Q: What surface does this minibinder cover?

A: A patch of strands and loops, edged by a helix, on a DUF1801 domain-containing protein from Agrococcus. Every structure and outcome here comes from comparing computer predictions, not from measurement.

Q: The target sequence is: MADLDAVAARLTALLDRYRPELVDGAIHGVPAWVWPGATGHDYFAALKRNRADVGVYLIIMDRYPDDLALASPPLQARRTGRATLSFRALDDELERELAGLLDRLLVRYRAEHGG

The 68-residue starting binder is: MLVTRDDLIRYLERAAREEGIGISRDAIVTFVFIYFHENSDGDDPELDLSPADQRRAFERLLRRYREQ

Computed backbone of the complex, before any changes:
Amino acid sequence: MADLDAVAARLTALLDRYRPELVDGAIHGVPAWVWPGATGHDYFAALKRNRADVGVYLIIMDRYPDDLALASPPLQARRTGRATLSFRALDDELERELAGLLDRLLVRYRAEHGG
Amino acid sequence: MLVTRDDLIRYLERAAREEGIGISRDAIVTFVFIYFHENSDGDDPELDLSPADQRRAFERLLRRYREQ
């Protein structure tokens, strides 16, 4: 069994890099990183620790699928759907690739909010 | 019956439209992906959901959407 608490902590730290530009929010009760003053259920990323993995929910990835296509095969293999990445473990290379993906997607999200 | 994520998304979009409820596509898509994560053993591409199951998923979506 992977140490999912450690995986979740590393992913949280990765997303917290965008503070204070992004602030705390939620989507369907799942903690999320959102644009300040976001309305409705607008979010950039949400993170949920499940029994068998840690899920990263990225609706922006569904809108800009080409950004994931630029990532390494190991990161692409973490996708479980158009808007979901699943992590049971996280090594430094995978984390670096994810950081790059998140940076690219944030450019999209920022642009959607006039940034 | 066997239901994909896209099948459930379409169902929930239709159900919301029929009830006149303005739920964004992003909220519905995110809900469905969370739903499959919670109800899938090993992240299956399909779930065996009866019409009643799909209706209960819609009711859950409405509860969570309104809590925000």

What do F31T/Q68I replace in the binder, and do they improve complementarity?

A: F31, in helix 2, rests against target H28. Terminal Q68 touches target I27 and hydrogen-bonds to H41 and the A26 backbone. Predicted binding worsens, and the variant has no reliable pose, perhaps because isoleucine cannot make glutamine's side-chain bonds.

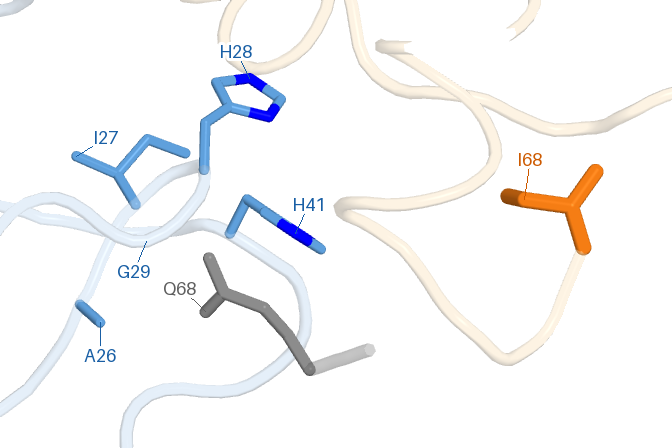
Q68I overlaid on the starting pose near target A26, I27 and H41, with the old side chain gray, the new orange and target residues blue. Each close-up shows one of several predicted models, with close polar atoms joined by dashes; the text follows the consensus of the predictions, so the two can differ.

Q: Should I expect T30W/L61Q to boost binding?

A: T30, in helix 2, nestles among target I27, H28 and Y43, hydrogen-bonding to Y43; L61, in helix 3, grazes target H28. Expect a decline. The placement is uncertain, but tryptophan may be too bulky here.

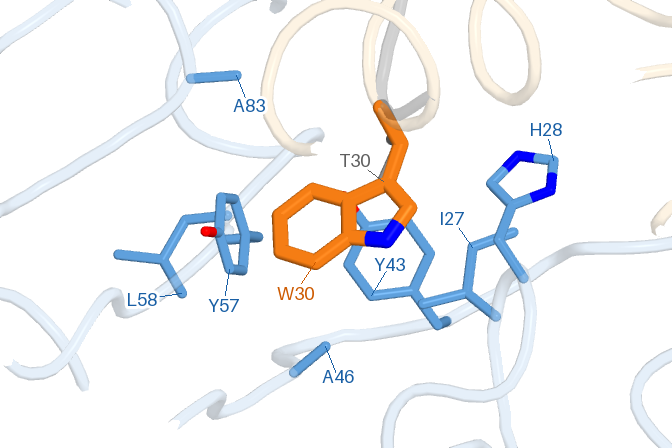
T30W overlaid on the starting pose among target I27, H28 and Y43.

Q: Is T30D/R64W likely to reinforce the interaction?

A: This changes T30 again, plus helix 3's R64, which leans on target H28. The interaction is predicted to be undermined, with no dependable pose. Burying a charge in threonine's place may be costly.

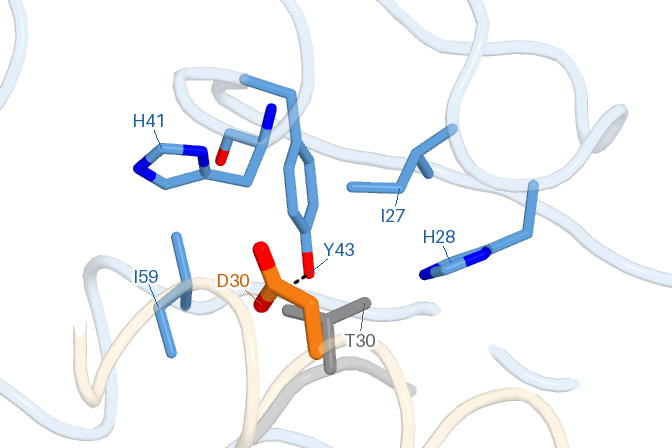
T30D near target I27, H28 and Y43.

Q: Where does D26Y/I34V land relative to the current lead?

A: In helix 2, D26 touches target I59 and forms a salt bridge with R63, while I34 lies against target K48 and Y57. The variant is predicted far below the lead. Its contacts are unresolved, though tyrosine cannot keep that salt bridge.

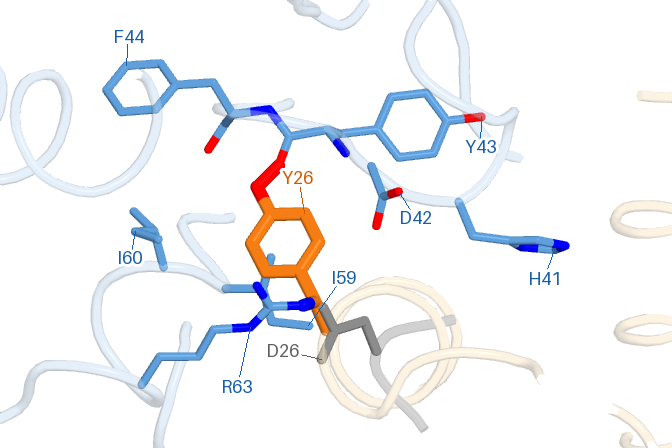
D26Y near target I59 and R63.

Q: Is binding lost with T30E/Y65R?

A: T30 bonds to target Y43, and helix 3's Y65 rests on target H41. Yes, predicted binding declines sharply, leaving no trustworthy pose. An acid may again be unwelcome at position 30.

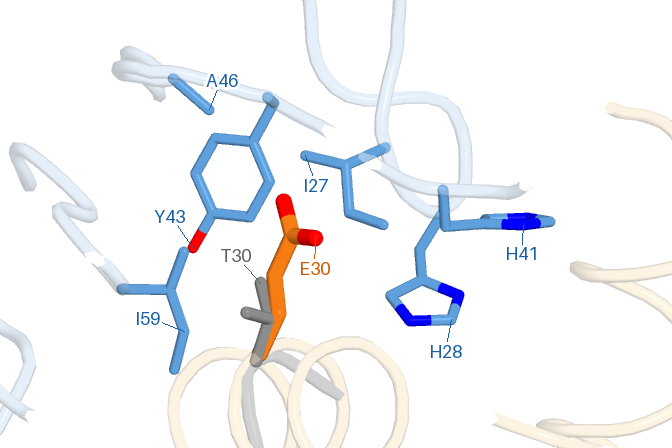
T30E overlaid on the starting pose near target I27, H28 and Y43.

Q: With I34R/H37N, does the binder hold on any differently?

A: I34 meets target K48 and Y57; H37, a helical turn along, hydrogen-bonds to target N50, D53 and Y57. The modelled hold is far weaker and the placement unclear. Target K48 may repel arginine, and asparagine may not reach histidine's partners.

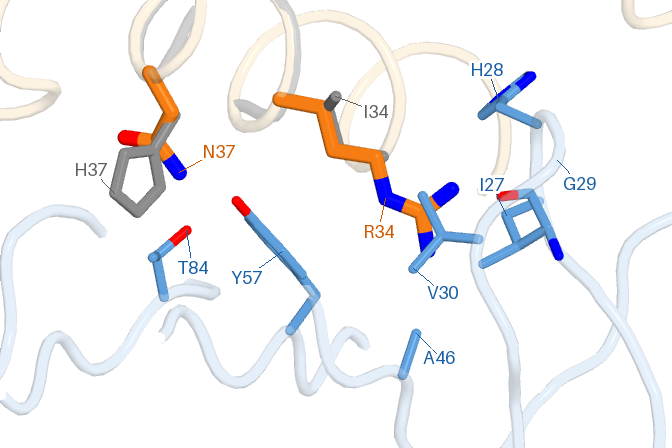
I34R/H37N overlaid on the starting pose near target H28, V30 and Y57.

Q: Does V29I/R60E improve complementarity?

A: V29, in helix 2, touches target I59; R60, in helix 3, has no lasting partner. Yes, predicted binding improves, and this becomes the current lead. I29 still meets target I59, E60 stays free, and binder E38 now rests against target K48. The larger I29 may fit more snugly, but neither mutation is tested alone.

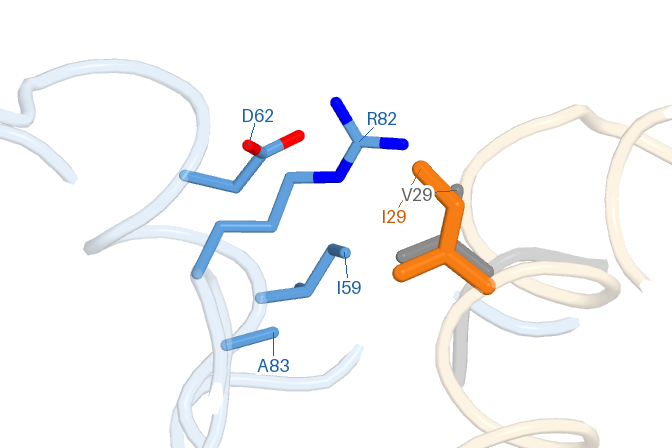
V29I near target I59 and R82.

Q: On that lead, should I expect a boost from T30Q/D43H?

A: T30 still sits among target I27, H28 and Y43, while loop residue D43 brushes target T80 and R88. No, expect a decline. Q30 keeps the bond to target Y43 but trades H28 for I59, and H43 hydrogen-bonds to target R88. Binder F33 loses target Y57 and T84, and binder I34 loses target K48, suggesting that helix 2 shifts.

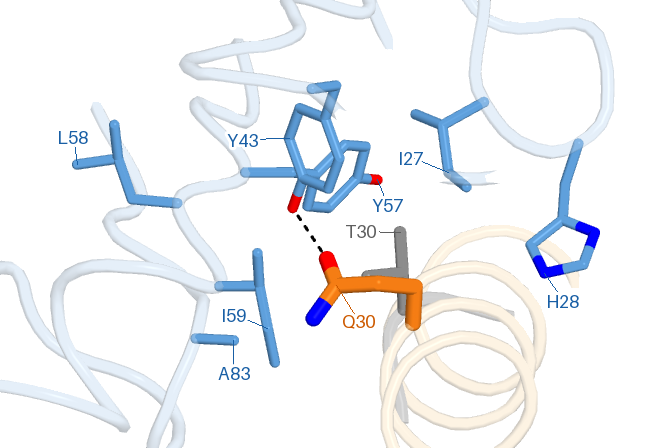
T30Q near target I27, Y43 and I59.

Q: Is R25P/E38F likely to reinforce the interaction?

A: In helix 2, R25 lies near the like-charged target R82, and E38 forms a salt bridge with target K48. It is predicted to be badly undermined. P25 makes no stable contact and F38 only skims target K48. Although binder R64 gains a bond to the target H28 backbone, binder F33 and I34 lose some packing. The missing salt bridge may outweigh any relief from repulsion.

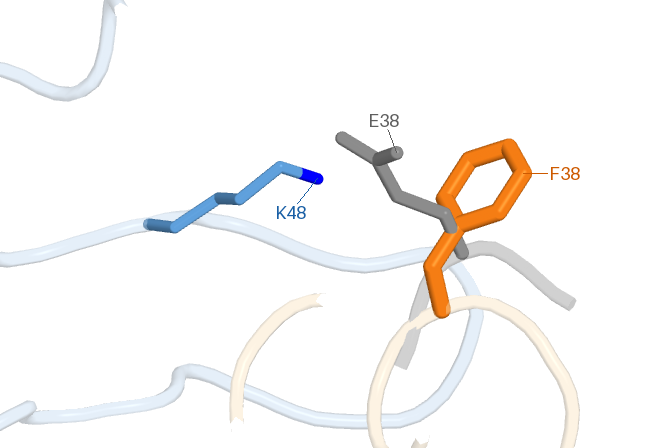
E38F beside target K48.

Q: Where does A27L/Q68I land against the current lead?

A: A27, in helix 2, touches target H41 and bonds through its backbone to target H28. Q68 bonds to the target backbone at A26, H28 and G40. The prediction falls far below, without a settled pose. Leucine may crowd the site while isoleucine forfeits hydrogen bonds.

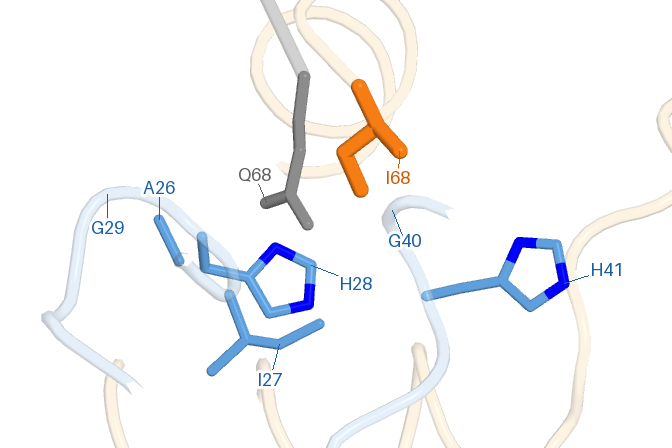
Q68I near target A26, H28 and G40.

Q: Is binding lost with E38F/D41N?

A: E38 and loop residue D41 form salt bridges with target K48 and R51, respectively. Yes, computed binding drops steeply. No clear pose emerges, but both rounds containing E38F suggest that this basic edge prefers acidic partners.

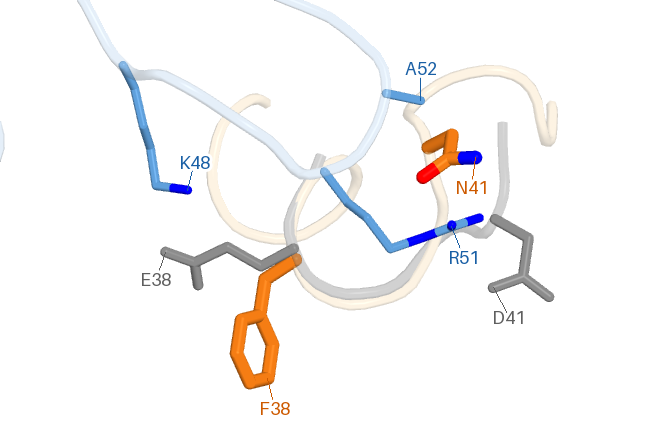
E38F/D41N near target K48 and R51.

Q: If we swap in D6A/R64F, does the hold change?

A: D6, in helix 1, forms a salt bridge with target R82, and R64 leans on target H28. Yes, the binder is predicted to lose much of its hold. Its position is uncertain; removing the charge pair may contribute.

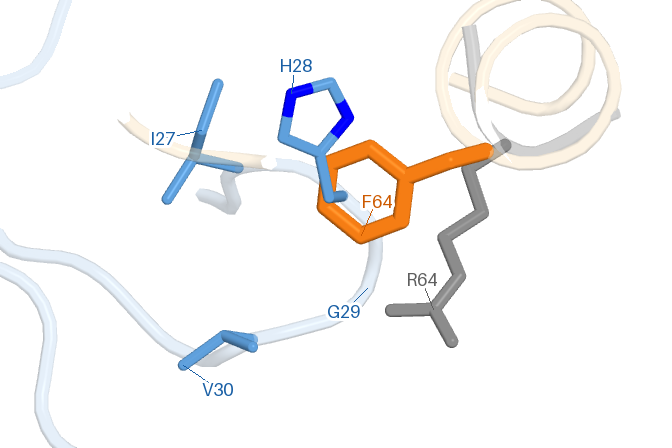
R64F overlaid on the lead's pose near target H28.

Q: Does D26V/A27T improve complementarity?

A: D26 pairs with target R63, and A27 fits against target H28 and H41. No, predicted binding worsens greatly, with no reliable placement. Valine lacks the charge, and threonine may need more room than alanine.

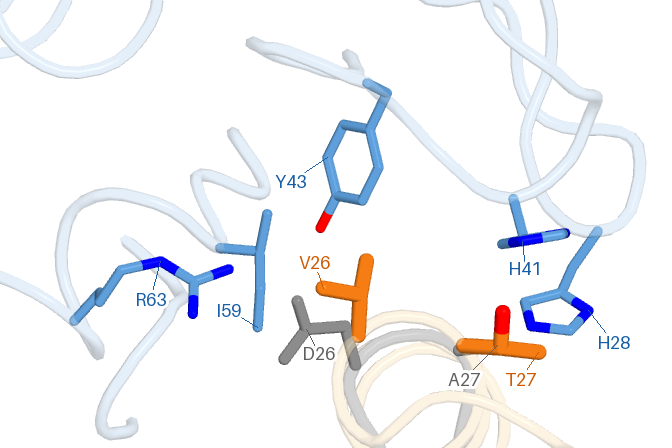
D26V/A27T near target H28, H41 and R63.

Q: Should I expect I34W/H37Y to boost binding?

A: In this lead, I34 touches target H28, V30, K48 and Y57, while H37 bonds to target N50, D53 and Y57. Expect a steep decline. The new contacts are unclear, but the larger rings may overfill the space.

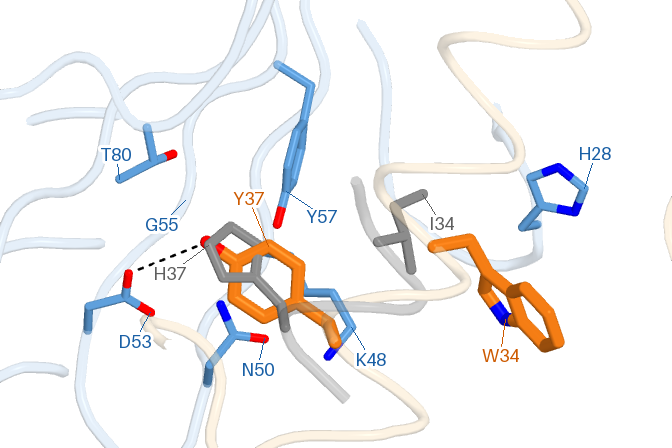
I34W/H37Y near target K48, N50, D53 and Y57.

Q: Is F33Y/R64E likely to reinforce the interaction?

A: F33, in helix 2, lies against target Y57, G81 and T84, and R64 against target H28. It is predicted to be severely undermined. Y33 hydrogen-bonds to the target R82 backbone and E64 to target H28, but binder H37 and Q68 lose their respective bonds to target D53 and A26. The new bonds may come at the expense of the wider fit.

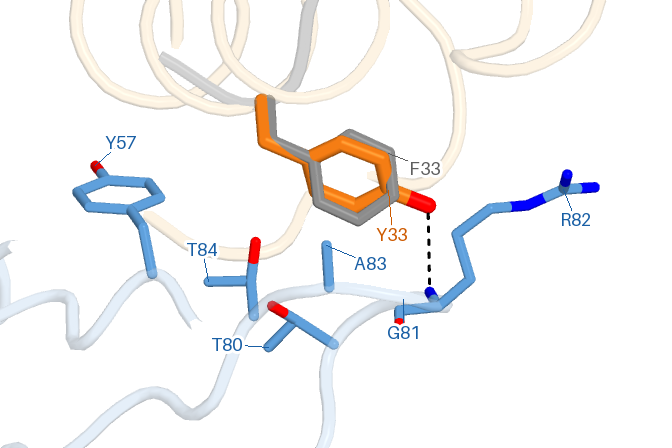
F33Y near target Y57, G81 and R82.

Q: Where does I34Y/R64F land?

A: Both original residues touch target H28, with I34 also meeting target V30, K48 and Y57. It is computed to land far below the current lead, its pose unresolved. Every replacement at 34, smaller or larger, accompanies a large predicted loss, hinting that isoleucine's shape matters.

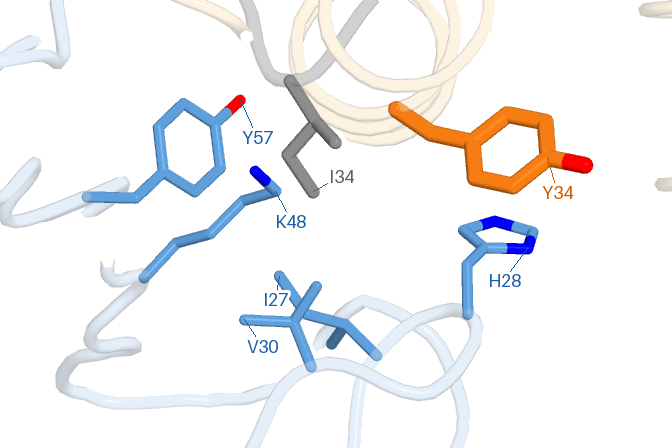
I34Y near target H28, V30, K48 and Y57.

Q: Is binding lost with F33H/D43N?

A: F33 rests on target Y57, G81 and T84, while D43 grazes target T80 and R88. No, predicted binding rises greatly, making this the current lead. H33 stays against target Y57 and G81 and hydrogen-bonds to the R82 and A83 backbone; N43 only brushes target T80 and S86.

Elsewhere, binder R5 bonds to the target T80 backbone, and binder I29 and H37 reach target R82 and T84, respectively, though binder I34 loses target K48. Compact histidine may satisfy this loop without the disruption seen alongside tyrosine, but D43N could share the credit.

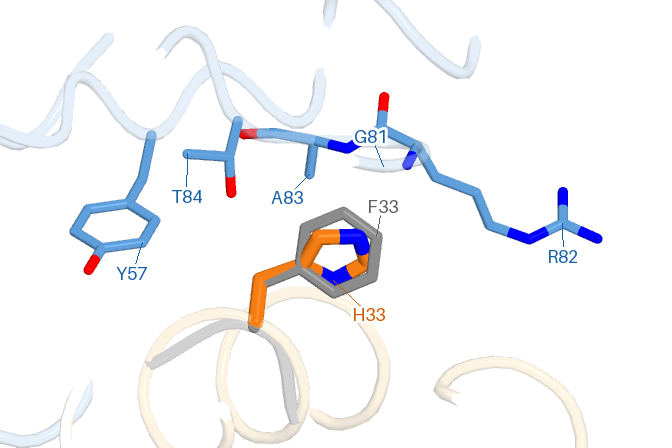
F33H near target Y57, G81, R82 and A83.

Q: Which design is best overall?

A: The one carrying V29I/F33H/D43N/R60E, predicted to bind far better than the start, with a confidently modelled interface: MLVTRDDLIRYLERAAREEGIGISRDAIITFVHIYFHENSDGNDPELDLSPADQRRAFEELLRRYREQ

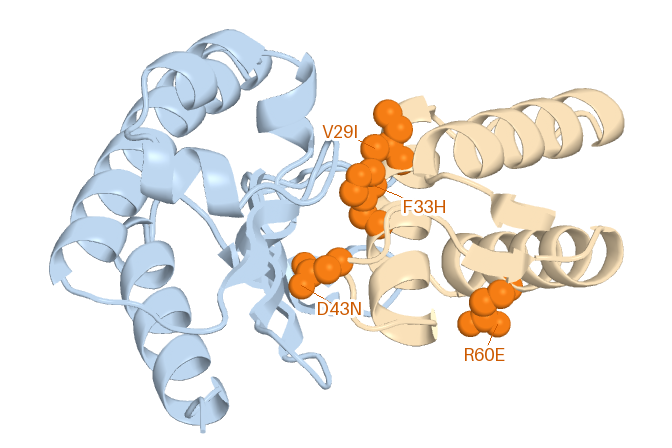
The final complex, with the target pale blue, the binder pale orange and the V29I/F33H/D43N/R60E side chains as orange spheres.

Q: What does this target want from a binder?

A: Because mutations come in pairs, individual preferences are inferred. The predictions favor an interface carried by binder helix 2: small A27 and T30, branched hydrophobic I29 and I34, and histidines at 33 and 37 that both pack and hydrogen-bond. Around these, they favor acids at binder positions 6, 26, 38 and 41, facing target R82, R63, K48 and R51. Binder R64, Y65 and Q68 cover target H28 and H41, with Q68 bonding to nearby backbone.

They disfavor bulk at 27, larger or acidic residues at 30, replacing I34 or H37, and giving up the salt bridges or Q68's polar side chain.